Engineer: The target is an ABM domain-containing protein from Actinomycetes: MSVIVSVKIFGDTNVFTRSLEERADEYREISGRGRAQGAIHHQFAVGDGFILVIDEWESAAAFEKFFSDPELNAFIGSVGGDPNAAPEITVGESIDSPDKF

The starting binder is a nanobody: DVQLVESGGGLVQAGGSLRLSCAASGFTGRILAMYWGRQAPGKGREWVSGINGRGDSTAYASSVKGRFTISRDNAKNTLYLQMNNLKPEDTALYYCARIDLDDYSSKTYWGQGTQVTVSS

Co-folded model of the target and the binder:
């Protein structure tokens, strides 16, 4: 049963958005590791003082193992994440619905 | 009542060592991750070192790699930071954080911090 995961990461969104271009190879490496470990979908959105990460994972356990990696936390800090504002994580089991697309 | 309490800070000469402790009590959740951060006078806060919930993977900021070691003692519910070869630029308030993840959401807890002062 796949899961949908939202991670809200507070921080400096200008640093983050510049890093997407300046450090693109690191982002590709991280996403490649995620895909190899069960990531199905990965997308960013930017808000006022936060980045929203919307993922789908094969399981909650796969997401938890990947996201608990302290190297990932270090990377988030280096691209504008606020070490004083903990990420807000929400996990839900994926379900079918007639309006799904 | 959950609590994270740091201890072990103090005044030390450059080149010296300190071991910080972060004692956890009252927690019932599953640990996703724990980490140490620090804030130097007049500077922003900095992530220092982290450890995953199982305790088998660690990471360090480049400024402390090779000098600091994070570890956990599960029997004592305590996170440690061994700091060796301390430098004046390591002077800061050091705090620990704990992120728990239940079935559907995360919750984060912070300690109040312990002061480390490194004299030249």
């Amino acid at each position: 049963m796949s899961v949908i995961v939202s991670v809200k990461i507070f921080g400096d969104t200008n640093v983050f958005t510049r890093s997407l271009e300046e450090r693109a190879d690191e982002y590709r490496e991280i996403s490649g590791r995620g895909r190899a470990q069960g990531a199905i979908h990965h997308q960013f959105a930017v808000g006022d003082g936060f980045i929203l990460v919307i993922d789908e994972w094969e399981s909650a356990a796969a997401f938890e193992k990947f996201f608990s990696d302290p190297e990932l936390n270090a990377f988030i800090g280096s691209v504008g994440g606020d070490p004083n504002a903990a990420p807000e994580i929400t996990v839900g089991e994926s379900i079918d619905s007639p309006d799904k697309f | 009542d959950v609590q994270l309490v740091e201890s072990g800070g103090g005044l030390v000469q450059a080149g010296g060592s300190l071991r910080l402790s972060c004692a956890a009590s009252g927690f019932t959740g599953r640990i996703l991750a724990m980490y140490w951060g620090r804030q130097a006078p007049g500077k922003g806060r900095e992530w220092v070192s982290g450890i995953n919930g199982r305790g088998d993977s660690t990471a360090y900021a480049s400024s402390v790699k090779g000098r600091f070691t994070i570890s956990r003692d599960n029997a004592k519910n305590t996170l440690y930071l061994q700091m060796n070869n301390l430098k004046p630029e390591d002077t800061a308030l050091y705090y620990c954080a704990r992120i728990d993840l239940d079935d559907y959401s995360s919750k984060t807890y912070w300690g109040q911090g312990t002061q480390v002062t490194v004299s030249s």

Where do they meet?

Analyst: Numbering sequentially along each chain, binder CDR1 and CDR2 face the largely helical target stretch from E64 to E71. CDR3 pairs with the target strand at I89 and V91, while the framework touches target A74 and N84. All structures and outcomes here are computed, not measured. Each mutant is made from the running best and compared with it.

Engineer: Binder Y35 grazes target P83, while S106 packs against target I89 and hydrogen-bonds to its backbone. Can I order Y35I with S106M without losing binding?

Analyst: No, predicted binding drops sharply. No reliable pose emerges, and either mutation could be responsible.

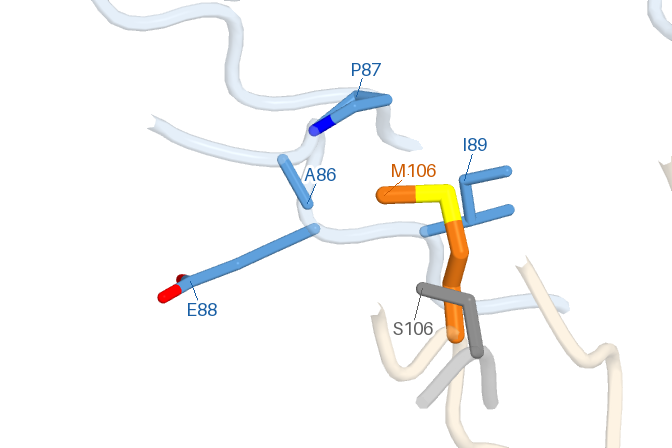
S106M is overlaid on the earlier pose near target A86 to I89, with the old side chain gray, the new orange and target residues blue. Throughout, dashed lines are the polar contacts of just the one model drawn; the text follows the consensus of the predictions, so the two can differ.

Engineer: CDR3's D103 brushes target V91. How does D103W rank against the running best?

Analyst: The running best is predicted to bind more strongly. Tryptophan also only brushes V91, so the contacts don't explain the loss.

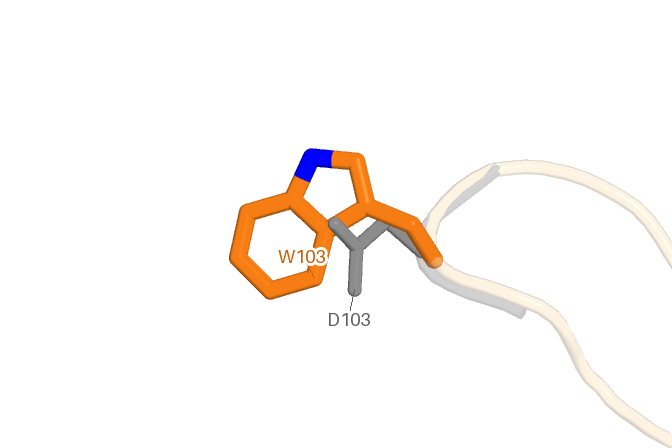
D103W is shown with no target residue close enough to draw.

Engineer: CDR3's L101 rests against target E64 and I89. Which way does L101M shift affinity?

Analyst: Upward, in the prediction, making this the running best. Methionine keeps those partners, although binder R45 loses its hydrogen bond to target N84. A flexible, unbranched chain may fit better between helix and strand.

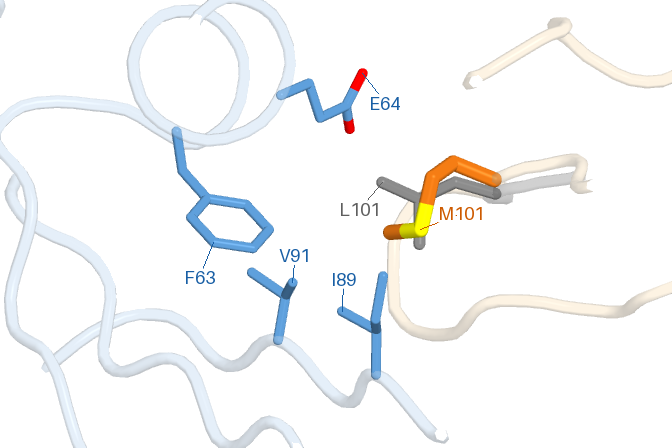
L101M is shown with target F63, E64, I89 and V91.

Engineer: CDR2's S57 touches target P70, and binder M101 touches E64 and I89. After S57K with M101L, does binding go down?

Analyst: No, predicted binding stays about level, and neither mutation is kept. K57 adds a salt bridge to target D69, and binder S106 gains a hydrogen bond to target P87's backbone. These gains may offset the return to leucine.

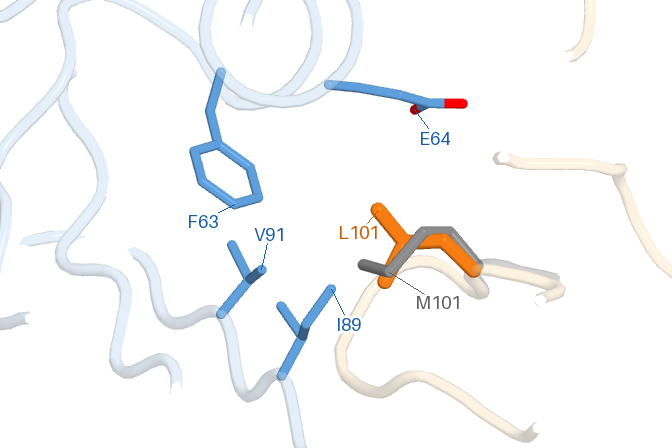
M101L is shown with target F63, E64, I89 and V91.

Engineer: CDR2's R54 sits near the like-charged target K65, and CDR3's Y104 pairs backbones with target V91. After R54K with Y104N, is binding tighter or looser?

Analyst: Apparently neither, as modelled, so the running best stands. K54 makes no steady contact, while N104 keeps the pairing and packs against V91. That backbone bond seems not to need tyrosine.

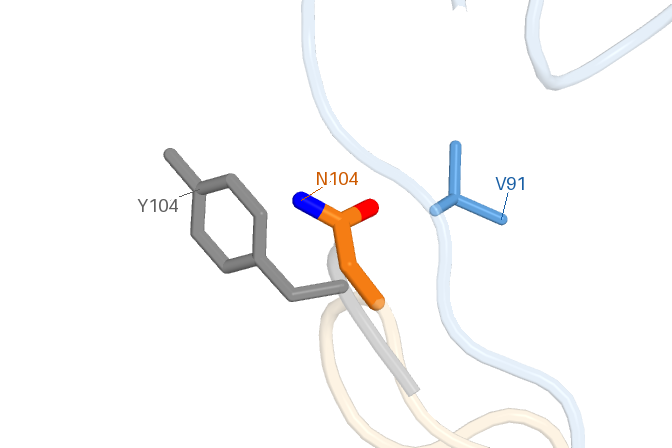
Y104N is shown beside target V91.

Engineer: CDR1's L32 lies against target E64 and S68. What's the outcome of L32S with Y104F, at the position paired with V91?

Analyst: A large predicted reduction, with no dependable pose. Serine may give up useful packing on the helix, but its effect isn't isolated.

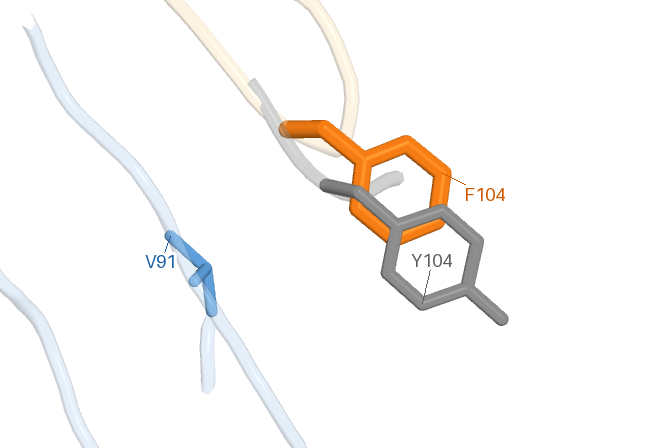
Y104F is shown beside target V91.

Engineer: CDR2's N52 contacts target S68, and CDR3's S105 skims target I89 and T90. Can I order N52W with S105L without losing binding?

Analyst: No, binding is expected to fall steeply. The binder can't be placed confidently, perhaps because one or both larger side chains crowd the interface.

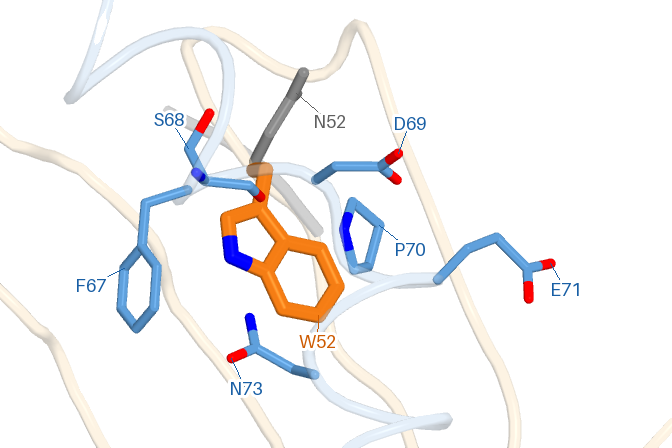
N52W is overlaid on the earlier pose near target F67 to E71 and N73.

Engineer: Binder Y104 and S106 pair with target V91 and I89. Which binds more strongly, Y104F with S106Y or the running best?

Analyst: The running best, by a wide predicted margin. The mutant has no convincing pose. A ring at 106 might obstruct strand pairing, though Y104F could contribute.

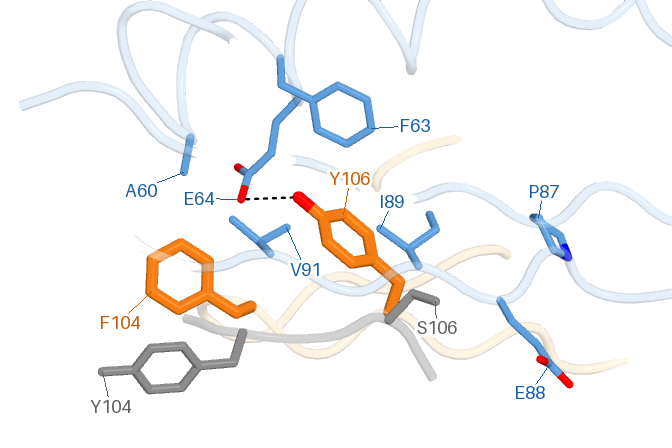
S106Y and Y104F are shown with target residues including F63, E64, I89 and V91.

Engineer: Binder N52 and S57 touch target S68 and P70. Which way does N52R with S57P move affinity?

Analyst: Far downward, by prediction. Yet R52 hydrogen-bonds to target S68 and K65's backbone, and P57 still touches P70. Proline may strain the loop, or positive charge near K65 may cost more than those bonds return.

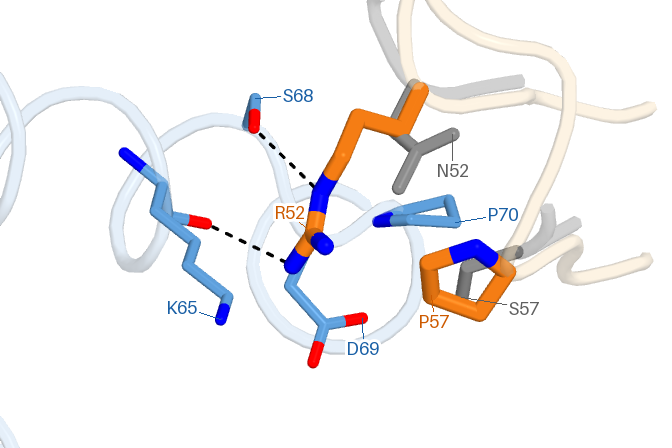
N52R and S57P are shown with target K65, S68, D69 and P70.

Engineer: Back to binder R54, near target K65, and Y104, paired with V91. Does binding fall after R54G with Y104G?

Analyst: No, predicted binding rises, and both mutations join the running best. G54 has no steady contact, and G104 keeps the backbone bond. Removing positive charge near K65, which R54K did not do, plausibly helps, but either glycine could account for the gain.

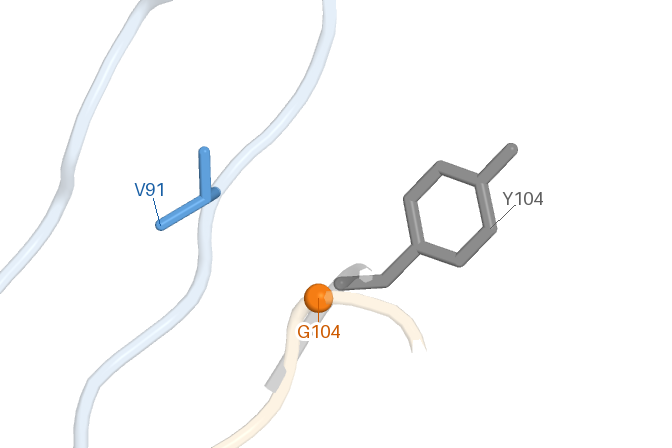
Y104G is shown beside target V91.

Engineer: CDR2's I51 grazes target P70, and N52 meets S68. After I51Y with N52K, is binding stronger or weaker?

Analyst: Much weaker, the prediction suggests. Y51 still only grazes P70, K52 packs against S68 and P70, and contacts appear elsewhere. They don't explain the loss, though positive charge near target K65 or bulk at 51 might.

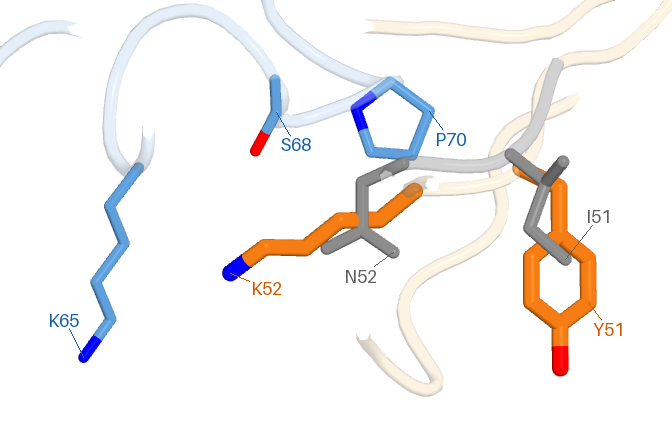
N52K and I51Y are shown with target K65, S68 and P70.

Engineer: Binder S57 rests on target P70, and G104 pairs with V91. What comes of S57V with G104D?

Analyst: A reduction in predicted binding. Those contacts persist, D104 adds packing against V91, and binder L32 reaches target F67, so the cause is unclear.

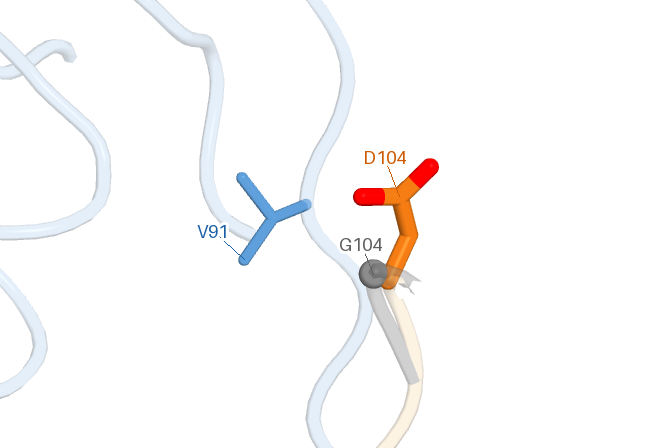
G104D is shown beside target V91.

Engineer: Neither CDR1's M34 nor CDR2's G54 has a steady target contact. Can I order M34E with G54D without losing binding?

Analyst: Yes, binding is predicted to improve, and this becomes the running best. Binder D54 and its neighbour D56 both form salt bridges to target K65, while E34 has no steady partner. Charge pairing is the likely reason, though M34E isn't tested separately.

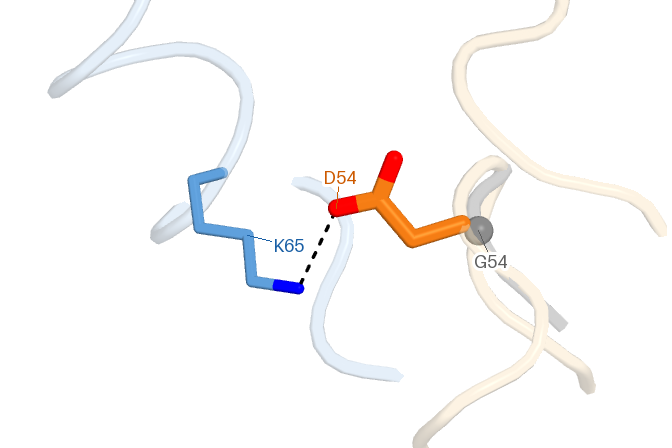
G54D is shown beside target K65.

Engineer: CDR3's T108 packs against target A86. How does T108Y rank against the running best?

Analyst: Below it in predicted binding. Tyrosine still meets A86, but binder I99 loses its packing against target P87, suggesting that the ring displaces its neighbours.

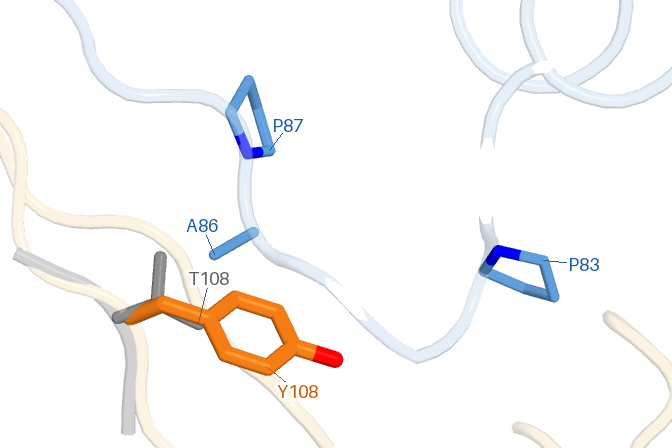
T108Y is shown with target P83, A86 and P87.

Engineer: Binder M101 lies against target E64 and I89. Which way does M101V shift affinity?

Analyst: Steeply downward, as computed, with no trustworthy pose. Short, branched valine probably can't fill the space that leucine and methionine reach.

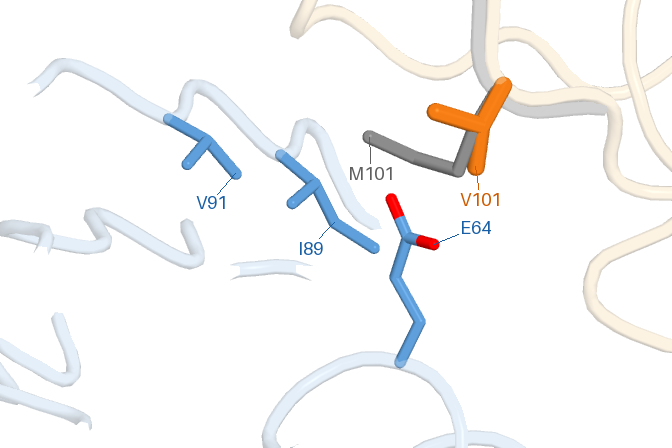
M101V is shown with target E64, I89 and V91.

Engineer: Binder S106 hydrogen-bonds to target I89 through both backbone and side chain. Does binding go down after S106N?

Analyst: Yes, in the prediction. Asparagine keeps the I89 bonds, adds one to target P87's backbone and touches E88, but binder I99 loses its packing against P87. Even modest extra bulk may disturb the fit.

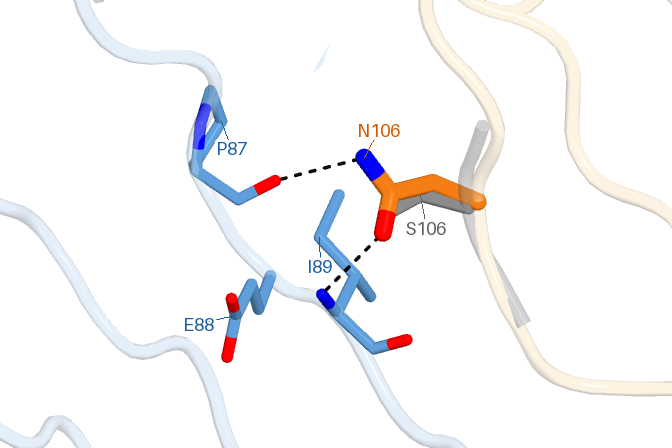
S106N is shown with target P87, E88 and I89.

Engineer: Binder D54 bridges to target K65, and S106 bonds to I89. After D54R with S106A, is binding tighter or looser?

Analyst: Far looser, as modelled, and the pose is uncertain. Arginine presumably repels K65, and alanine lacks serine's bonding hydroxyl. Their effects can't be separated.

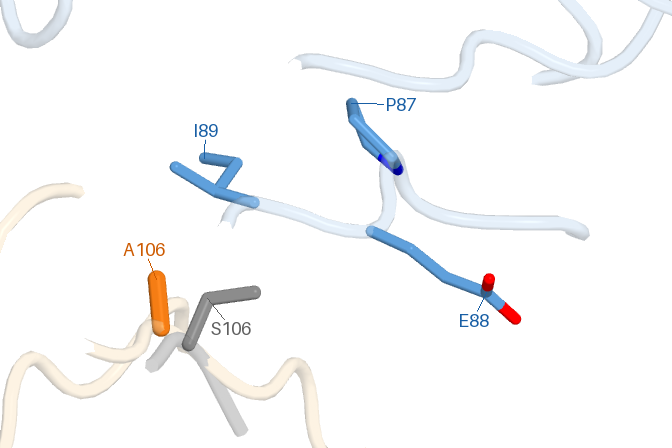
S106A is shown with target P87, E88 and I89.

Engineer: CDR2's G50 just reaches target P70, where S57 also rests. What's the outcome of G50V with S57R?

Analyst: A large predicted reduction. V50 packs against P70 and R57 bridges to target D69, but binder D56 loses its bridge to K65 and R45 its bond to N84. Since the mutant with lysine at 57 holds level, bulk at 50 is the likelier cause.

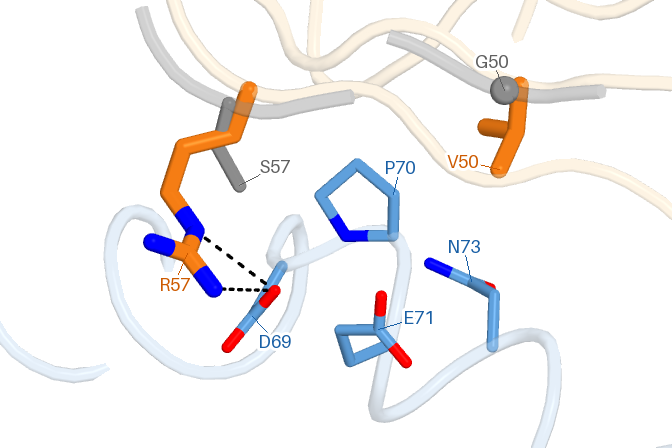
S57R and G50V are shown with target D69, P70, E71 and N73.

Engineer: At that same glycine beside target P70, can I order G50L alone without losing binding?

Analyst: No, predicted binding drops sharply. Leucine contacts target P70 and N73, but binder A59 loses its packing against E71 and R45 its bond to N84. A large side chain here may wedge the surfaces apart.

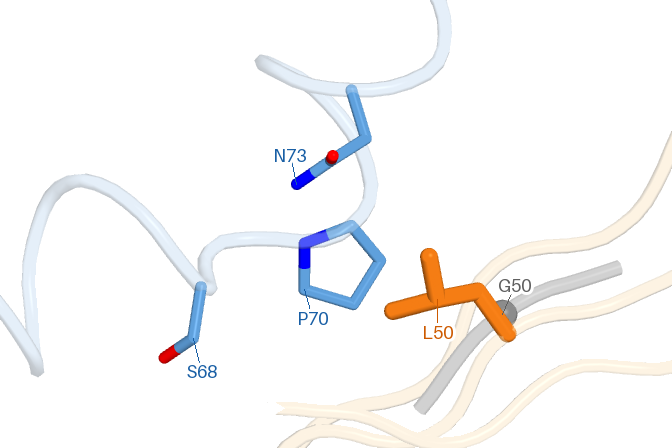
G50L is shown with target S68, P70 and N73.

Engineer: Which design is best overall?

Analyst: The one carrying M34E, R54D, L101M and Y104G, with a confidently modelled interface and far better predicted binding than the start: DVQLVESGGGLVQAGGSLRLSCAASGFTGRILAEYWGRQAPGKGREWVSGINGDGDSTAYASSVKGRFTISRDNAKNTLYLQMNNLKPEDTALYYCARIDMDDGSSKTYWGQGTQVTVSS

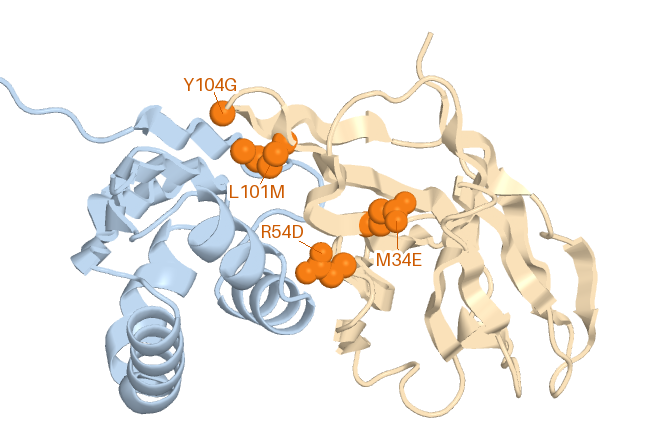
The final complex shows the target in pale blue and the binder in pale orange, with changed side chains as orange spheres.

Engineer: What does this target want from a binder?

Analyst: The predictions favor a CDR3 that pairs backbones with target I89 and V91, with serine at binder 106 and no need for a large side chain at 104. At 101 they prefer long, flexible methionine against target E64 and I89, and at 108 threonine over tyrosine.

Along the helix, they favor acidic binder residues 54 and 56 facing target K65, and glycine at 50 leaving room for P70. The best design also keeps binder L32 and N52 against target S68, S57 and A59 against P70, R30 bridging to E64, W47 on A74 and R45 bonded to N84.

They argue against bulk at binder 50, 106 and 108 and valine at 101. Less certainly, because those mutations come paired, they disfavor positive charge at 54, large residues at 52 and shrinking L32. An added contact is a poor guide by itself, as it can come at the cost of an existing one.